A binder for this site on a Bacillaceae rRNA methyltransferase faces mixed chemistry. Acidic and basic side chains lie among aromatic and aliphatic ones on helices and adjoining loops, so covering the nonpolar surface also means finding partners for nearby charges.

Target sequence: MPYESKIRPHNADRVTKNTTISRDLLNQIKEIANHMQVPFNQLLAEGIDYVLDTYKKPKEFKAPVRPKDRIQMGTTFSHVQYELLKDRARRLHTHTNTLIEIGMEFIIDKYRNV

Starting antibody Fv: VH: QVQLQESGPGLVKPSETLSLTCTVSGFSLSSSTVHWVRQAPGKGLEWLGVITFRGTPYYNTPFTSRLTISVDTSKNQFSLKLSSVTAADTAVYYCARIIQLALEHWGQGTLVTVSS VL: EIVLTQSPDFQSVTPKEKVTITCRASQSVEKYLHWYQQKPDQSPKLLIKHANQLQSGIPSRFSGSGSGTDFTLTINSLEAEDAATYYCQQSEKRPYTFGQGTKLEIK

Predicted structure:
């Protein structure tokens, strides 16, 4: 696999998007990011990578029930990752925020302590 | 102490729906994900699906059309329904709590036999 | 999906001997590989999580190693109570999968 570039054009690397995401999921993943001392966007990106690797075929995907507590979230994404996410949401007949939330649930399960 | 206990009928007729309950105590449902795993007699462990701490179910691919996993947080209960059962669905059914992606706490299991 | 293949399927072992069980994943699971012990008519019991983290209450004769695709469970001095079936399980991505199991018996 090619190494990601050590030097990137600043405008080509990131995009800023507003979306809606469960408030409870946002709170939990931010708490984990703080505890781990890593940026929130790093965990978000890992969650999106998980979803892109895991959910590829429409027959194998069923969207979860829409959460009742969505709030607006503005954040930045890798341009390439976000375009892949949009394409996948279209292929799976779902929305990008649903896929992001699925990724967040997995990341929270992965890193939370009891 | 953390406890998980499966319950349900021991015998189910072919083509009917297998219905199980997992009753839990000793941990917060807001912080834990519960999985369902089964084991046919003399066979290995088979992951069926998960219900996340948010109450979102995810199913193993062969079961997506037949399996329903749900939670009732007011009763500390998780439910599993498997429709259109056959003899191949005869197994011990477990519920288990995940912590940091490992299945740390398991119920005792309940045997369900599918027979005429 | 990620297939886990254990080796051996079965082993008959003399007490006090060292036992090694391997688990190979069809693709990388990083360190998200766990080992369970199951005795007859009992629920599985978590022994080791994240490849090498021994769980509280598990005897120190058990250890785990590996990352990526190749993992090993070791029992340094087998005791009679260790007769059981052992499973590896990955949680790198859904669907979660188990190895087919390794049954250990005492000679």
């Amino acid at each position: 696999m090619p190494y990601e570039s050590k030097i990137r054009p600043h405008n080509a690397d990131r995009v800023t998007k507003n979306t809606t995401i469960s408030r409870d999921l946002l709170n939990q993943i931010k708490e984990i990011a703080n505890h781990m001392q890593v940026p929130f966007n790093q965990l978000l990106a890992e969650g999106i990578d998980y979803v892109l690797d895991t959910y590829k075929k429409p027959k194998e995907f069923k969207a979860p029930v829409r959460p009742k507590d969505r709030i607006q979230m503005g954040t930045t994404f890798s341009h390439v990752q976000y375009e892949l996410l949009k394409d996948r949401a279209r292929r799976l007949h779902t929305h990008t925020n649903t896929l992001i939330e699925i990724g967040m649930e997995f990341i929270i399960d992965k890193y939370r302590n009891v | 102490q953390v406890q998980l206990q499966e319950s349900g009928p021991g015998l189910v007729k072919p083509s009917e729906t297998l219905s199980l309950t997992c009753t839990v105590s000793g941990f917060s449902l807001s912080s834990s994900t519960v999985h369902w795993v089964r084991q046919a007699p003399g066979k290995g462990l088979e992951w069926l699906g998960v219900i996340t701490f948010r109450g979102t179910p995810y199913y193993n691919t062969p079961f997506t059309s037949r399996l329903t996993i749900s939670v009732d947080t007011s009763k500390n209960q998780f439910s599993l329904k498997l429709s259109s059962v056959t003899a191949a669905d005869t197994a011990v059914y477990y519920c288990a709590r995940i912590i940091q992606l490992a299945l740390e706490h398991w119920g005792q299991g309940t045997l369900v036999t599918v027979s005429s | 999906e990620i297939v886990l293949t254990q080796s051996p399927d079965f082993q008959s072992v003399t007490p006090k001997e060292k036992v090694t069980i391997t688990c190979r994943a069809s693709q990388s699971v990083e360190k998200y590989l766990h080992w369970y012990q199951q005795k007859p008519d009992q629920s599985p019991k978590l022994l080791i999580k994240h490849a090498n983290q021994l769980q509280s209450g598990i005897p120190s004769r058990f250890s785990g190693s590996g990352s990526g695709t190749d993992f090993t469970l070791t029992i340094n001095s087998l005791e009679a109570e260790d007769a059981a079936t052992y499973y590896c399980q990955q949680s790198e991505k859904r669907p979660y999968t188990f190895g087919q199991g390794t049954k250990l018996e005492i000679k």

All structures and binding outcomes here are predicted, not measured. Numbering is sequential along each chain. Antibody residues are marked heavy or light, and unmarked residues belong to the target.

## Variant 1

Heavy S31G in CDR-H1 and heavy L101V in CDR-H3 have a negative predicted effect. Originally, the serine backbone hydrogen-bonds to R112 and the leucine rests against D109 and K110. The variant cannot be placed reliably, so its contacts offer no explanation. The starting design stays.

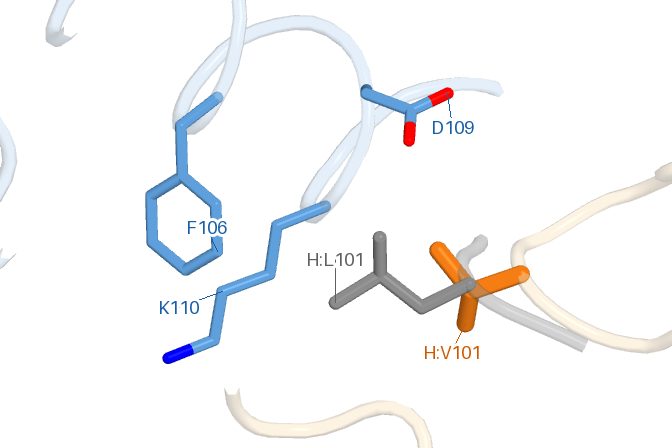
Heavy L101V near F106, D109 and K110, with the old side chain gray, the new one orange and target residues blue. In every panel, a dashed line is a polar contact in that particular model; the description keeps to bonds found in a majority of the models.

## Variant 2

Heavy T52R in CDR-H2 and light K93H in CDR-L3 leave predicted affinity about the same. The arginine trades threonine's hydrogen bond to E105 for a salt bridge with D24 and contact with L25. The histidine meets T54, giving up lysine's Y50 contact and D53 salt bridge. The antibody shifts and heavy F53 loses packing, so gains and losses may cancel. Neither mutation is kept.

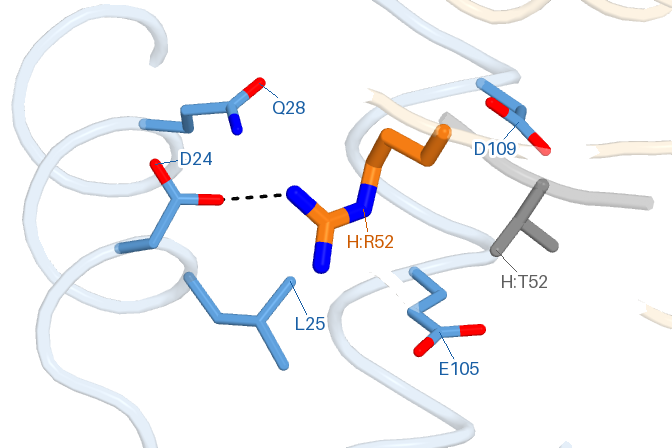
Heavy T52R near D24, L25 and E105.

## Variant 3

With heavy T52S and heavy Y58H, both in CDR-H2, predicted affinity increases greatly. Serine keeps the hydrogen bond to E105 with less bulk. Histidine lies against T54, whereas tyrosine touched Y55 and I102 and bonded to E105.

The antibody resettles, pairing the heavy R54 backbone with that of V65 and bringing heavy T33 against D109. The smaller side chains may permit this fit, though their contributions cannot be separated. This becomes the best design so far.

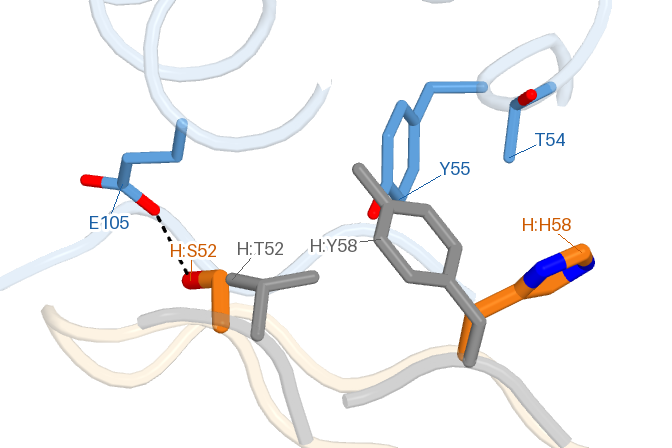
Heavy Y58H and heavy T52S near T54, Y55 and E105, with the old binder laid onto the new pose.

## Variant 4

The pairing of heavy T33F in CDR-H1 with heavy Q100N in CDR-H3 comes out far behind in the prediction and is dropped. Phenylalanine touches I108 and D109 but loses threonine's hydrogen bonding to D109. Glutamine ran along D109 through N113, while the shorter asparagine, in a shifted pose, makes only a backbone bond with R112. Either loss could matter.

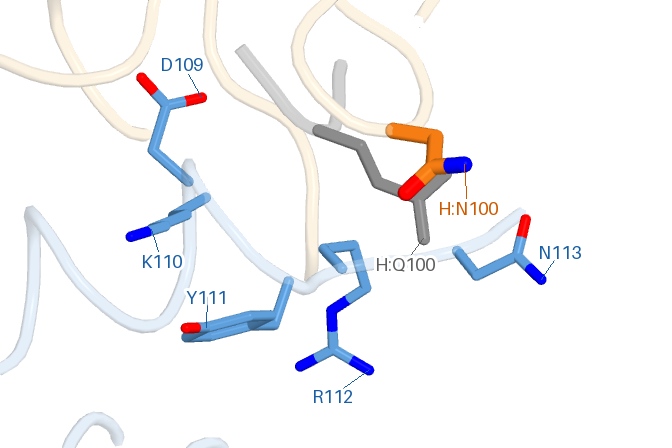
Heavy Q100N beside target residues D109 through N113.

## Variant 5

Combining heavy T33F with light K93T has a strongly negative predicted effect, and neither is kept. The ring lies against E105 and D109, again without hydrogen bonds. Light K93 only grazed D53, and its replacement makes no lasting contact. The likelier cause is therefore covering an acid with a nonpolar ring in place of a hydroxyl.

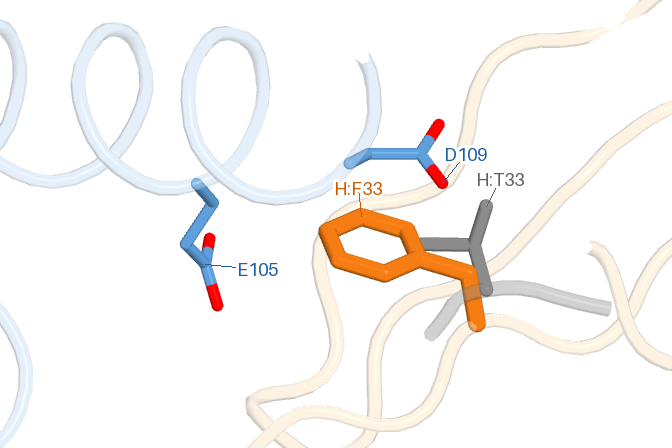
Heavy T33F near E105 and D109.

## Variant 6

Predicted affinity increases with heavy L101G in CDR-H3 and light E92N in CDR-L3. Glycine gives up leucine's packing against F106, D109 and K110 but retains the backbone bond to D109. Asparagine hydrogen-bonds to K110, where glutamate had no stable contact despite its complementary charge.

Heavy H35 also gains a hydrogen bond to D109, and heavy H58 to Y50. Removing bulk may let these polar groups approach, but neither mutation is tested alone. Both join the best design so far.

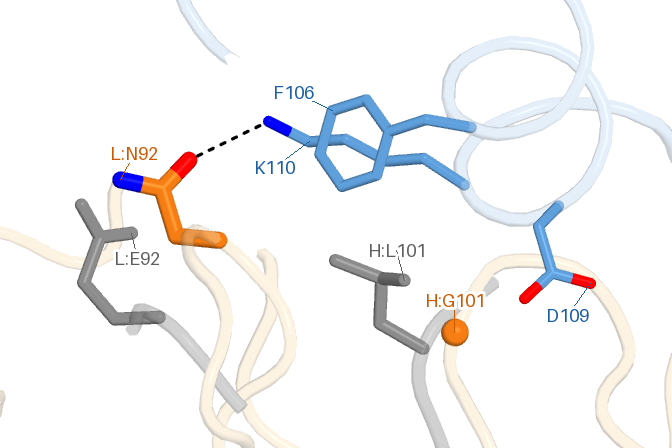
Heavy L101G and light E92N near F106, D109 and K110.

## Variant 7

Heavy S52R and heavy R54Q in CDR-H2 sharply decrease predicted affinity and are discarded. Replacing serine's hydrogen bond to E105, the new arginine forms salt bridges with D24 and E105. However, heavy R54 had bridged to E105, bonded to S22 and the V65 backbone, and lain against L25, P64 and P67. Glutamine merely brushes D24, and the pose moves. Relocating the charge apparently cannot replace that network.

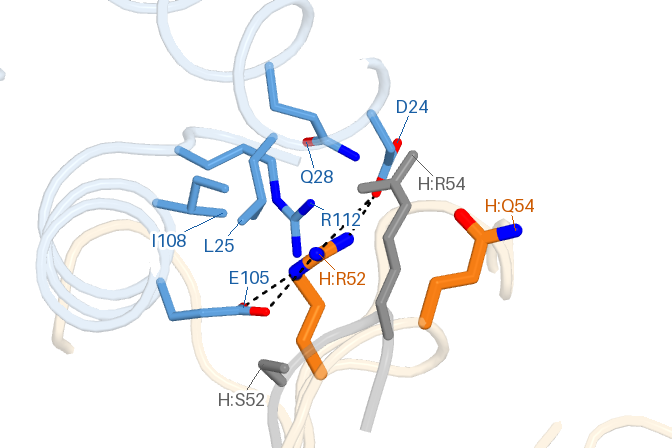
Heavy R54Q and heavy S52R near D24, L25, E105 and I108, with the old binder laid onto the new pose.

## Variant 8

For heavy P57M in CDR-H2 with light R94W in CDR-L3, the predicted effect is strongly negative. Methionine reaches K62 but loses proline's backbone bond to Y55. Tryptophan still covers Y50 and F106, without arginine's hydrogen bond to Y50 or salt bridge to D109. Packing seems a poor substitute for these polar links, and both mutations are dropped.

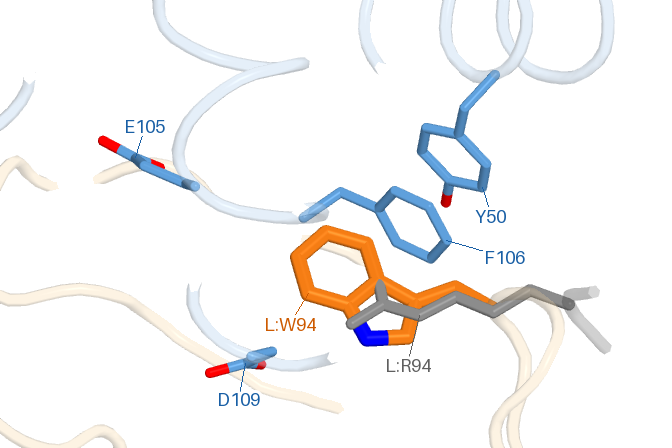
Light R94W near Y50, F106 and D109.

## Variant 9

Heavy S31G in CDR-H1 and heavy T56N in CDR-H2 come out about level in the prediction and are not adopted. Glycine loosens serine's contact with R112, while neighboring serines gain hydrogen bonds to it. Asparagine preserves threonine's contacts with I102 and the K62 backbone and bonds to Y55. These gains may offset the loss of the salt bridge between heavy R54 and E105.

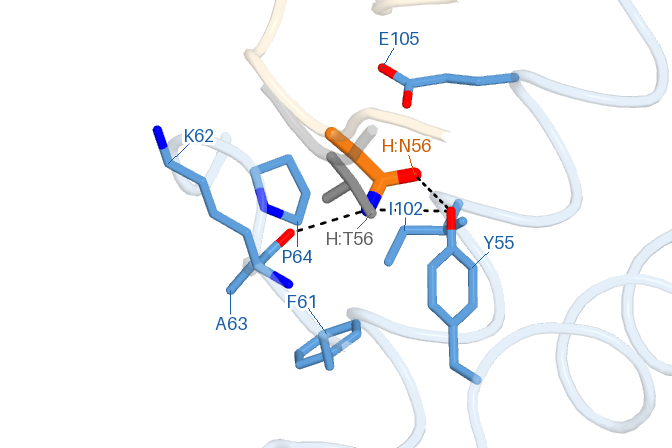
Heavy T56N near Y55, K62, P64 and I102.

## Variant 10

Predicted affinity decreases steeply with heavy R54K and heavy G55I, so neither is retained. No dependable pose emerges to show why. Lysine may fail to reproduce arginine's network around S22 and E105, or isoleucine may strain the CDR-H2 turn, where glycine only skimmed K62.

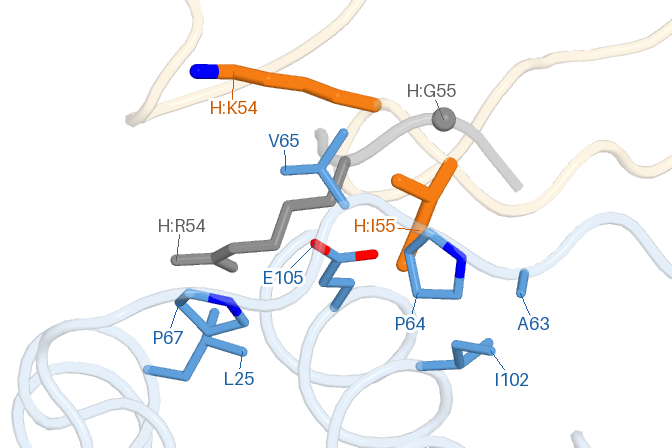
Heavy R54K and heavy G55I near L25, P64, V65 and E105, with the variant laid onto the earlier design's pose.

## Variant 11

Heavy R97L in CDR-H3 and light Y32Q in CDR-L1 come out behind in the prediction and are set aside. Leucine loses arginine's marginal contact with V114. Glutamine still meets K110 but lacks tyrosine's contact with Y111. Lost aromatic packing is a plausible cause, as is altered support at the base of CDR-H3.

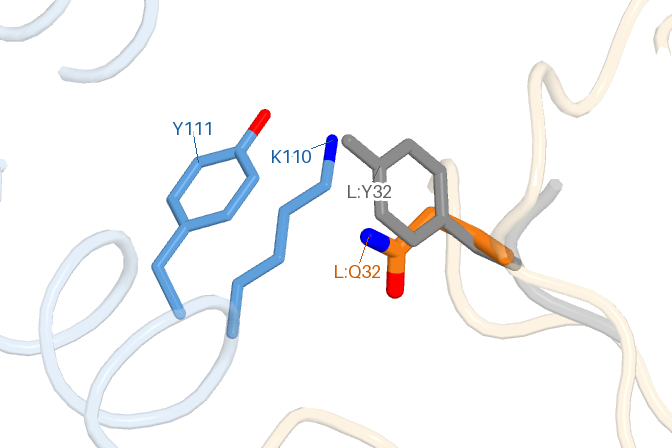
Light Y32Q near K110 and Y111.

## Variant 12

With heavy S30N in CDR-H1 and heavy T56V in CDR-H2, predicted affinity is essentially unchanged. Asparagine loses serine's backbone bond to Q28. Valine cannot donate threonine's hydrogen bond to K62, but it stays against Y55 and I102 and adds P64. Those bonds appear dispensable while the packing holds. The best design so far stands.

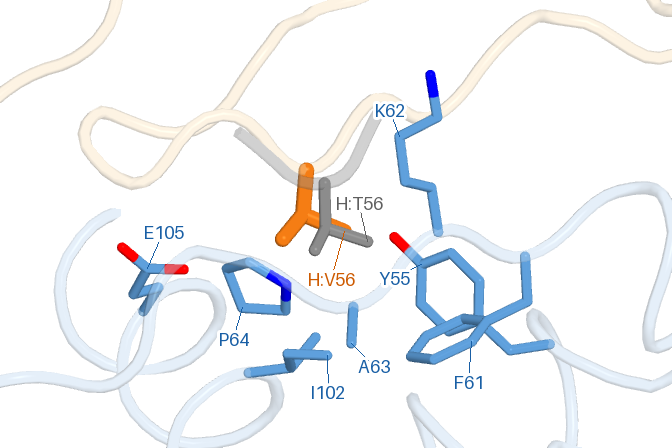
Heavy T56V near Y55, K62, P64 and I102.

## Variant 13

When heavy H35R in CDR-H1 accompanies heavy T56V, the predicted effect is strongly negative. Histidine's hydrogen bond to D109 disappears, and arginine finds no stable partner. Valine touches P64 and I102 but no longer Y55 or K62. Since valine was tolerated in the previous variant, suspicion falls on arginine, which may be too long for this position. Neither is kept.

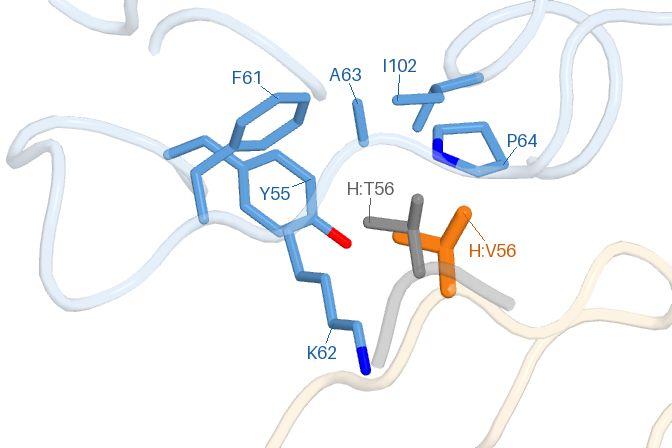
Heavy T56V with Y55, K62, P64 and I102 around it.

## Variant 14

Heavy T33H plus heavy R54Y comes out far behind in the prediction and is discarded. Histidine still hydrogen-bonds to D109 and also touches E105. Tyrosine retains contact with L25 and P67 but none of arginine's polar links to S22, V65 and E105. That loss may explain the result, although crowding by the histidine could contribute.

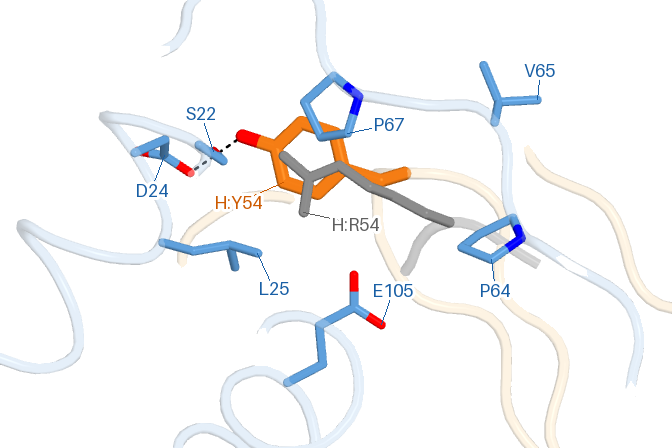
Heavy R54Y near S22, L25, V65, P67 and E105.

## Variant 15

Heavy F53Y in CDR-H2 and heavy I98F in CDR-H3 greatly decrease predicted affinity and are not carried forward. The original side chains sit against E105 and D109, respectively. Added bulk may not fit beside these acids, but the modelled complex is too uncertain to tell.

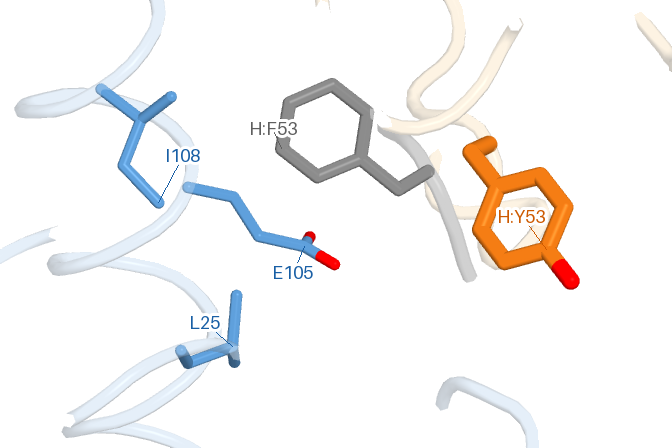
Heavy F53Y near L25, E105 and I108, with the variant laid onto the earlier design's pose.

## Variant 16

The predicted effect of heavy G55P with light R94E is strongly negative, and both are dropped. Glutamate preserves the contacts with Y50 and F106 but puts a negative charge beside D109, where arginine formed a salt bridge. Proline loses glycine's faint K62 contact, and in the shifted pose heavy R54 releases V65. Charge repulsion and a constrained CDR-H2 could both contribute.

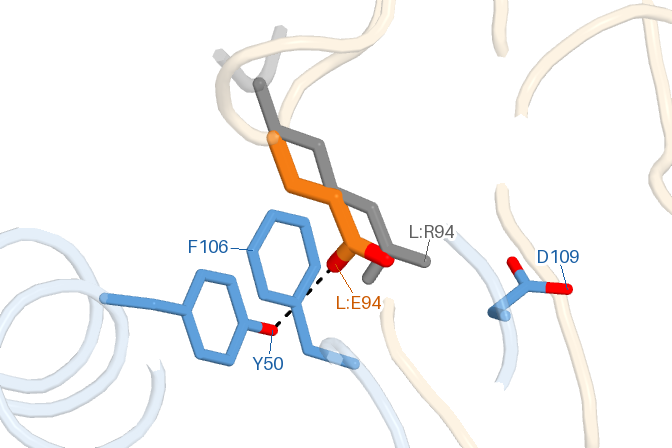
Light R94E near Y50, F106 and D109.

## What the target favors

The best design overall is variant 6, which carries heavy T52S, heavy Y58H, heavy L101G and light E92N. It comes out far ahead of the start in the prediction, with a confidently modelled interface.

Final sequence: VH: QVQLQESGPGLVKPSETLSLTCTVSGFSLSSSTVHWVRQAPGKGLEWLGVISFRGTPHYNTPFTSRLTISVDTSKNQFSLKLSSVTAADTAVYYCARIIQGALEHWGQGTLVTVSS VL: EIVLTQSPDFQSVTPKEKVTITCRASQSVEKYLHWYQQKPDQSPKLLIKHANQLQSGIPSRFSGSGSGTDFTLTINSLEAEDAATYYCQQSNKRPYTFGQGTKLEIK

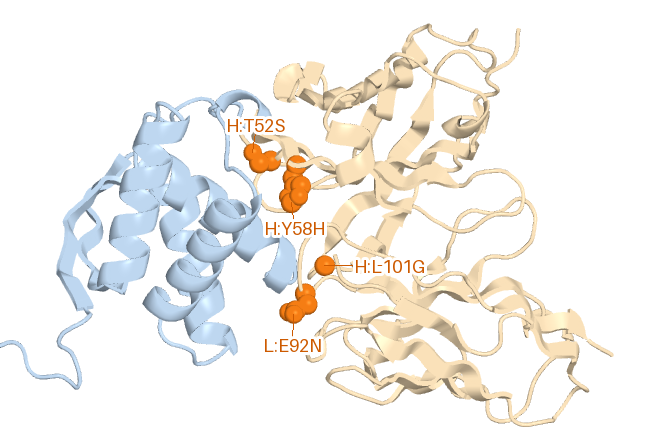
The final complex, with the target pale blue, the binder pale orange and side chains that differ from the start as orange spheres.

The predictions favor well-fitted polar partners for the acids D109 and E105. Around D109, that means a small hydroxyl at heavy 33, histidine at heavy 35, a glycine backbone at heavy 101 and arginine at light 94. Around E105, it means serine at heavy 52 and arginine at heavy 54, which also engages the loop around V65. Further out, they favor histidine at heavy 58 against Y50 and T54, asparagine at light 92 for K110, and tyrosine at light 32 and glutamine at heavy 100 along Y111.

Heavy 30 and heavy 56 appear tolerant of modest substitutions. The predictions argue against rings at heavy 33, extra bulk at heavy 35, 53 or 98, an acid at light 94, and replacing either interface arginine or heavy G55. Because every variant pairs mutations, these preferences for individual positions remain inferences.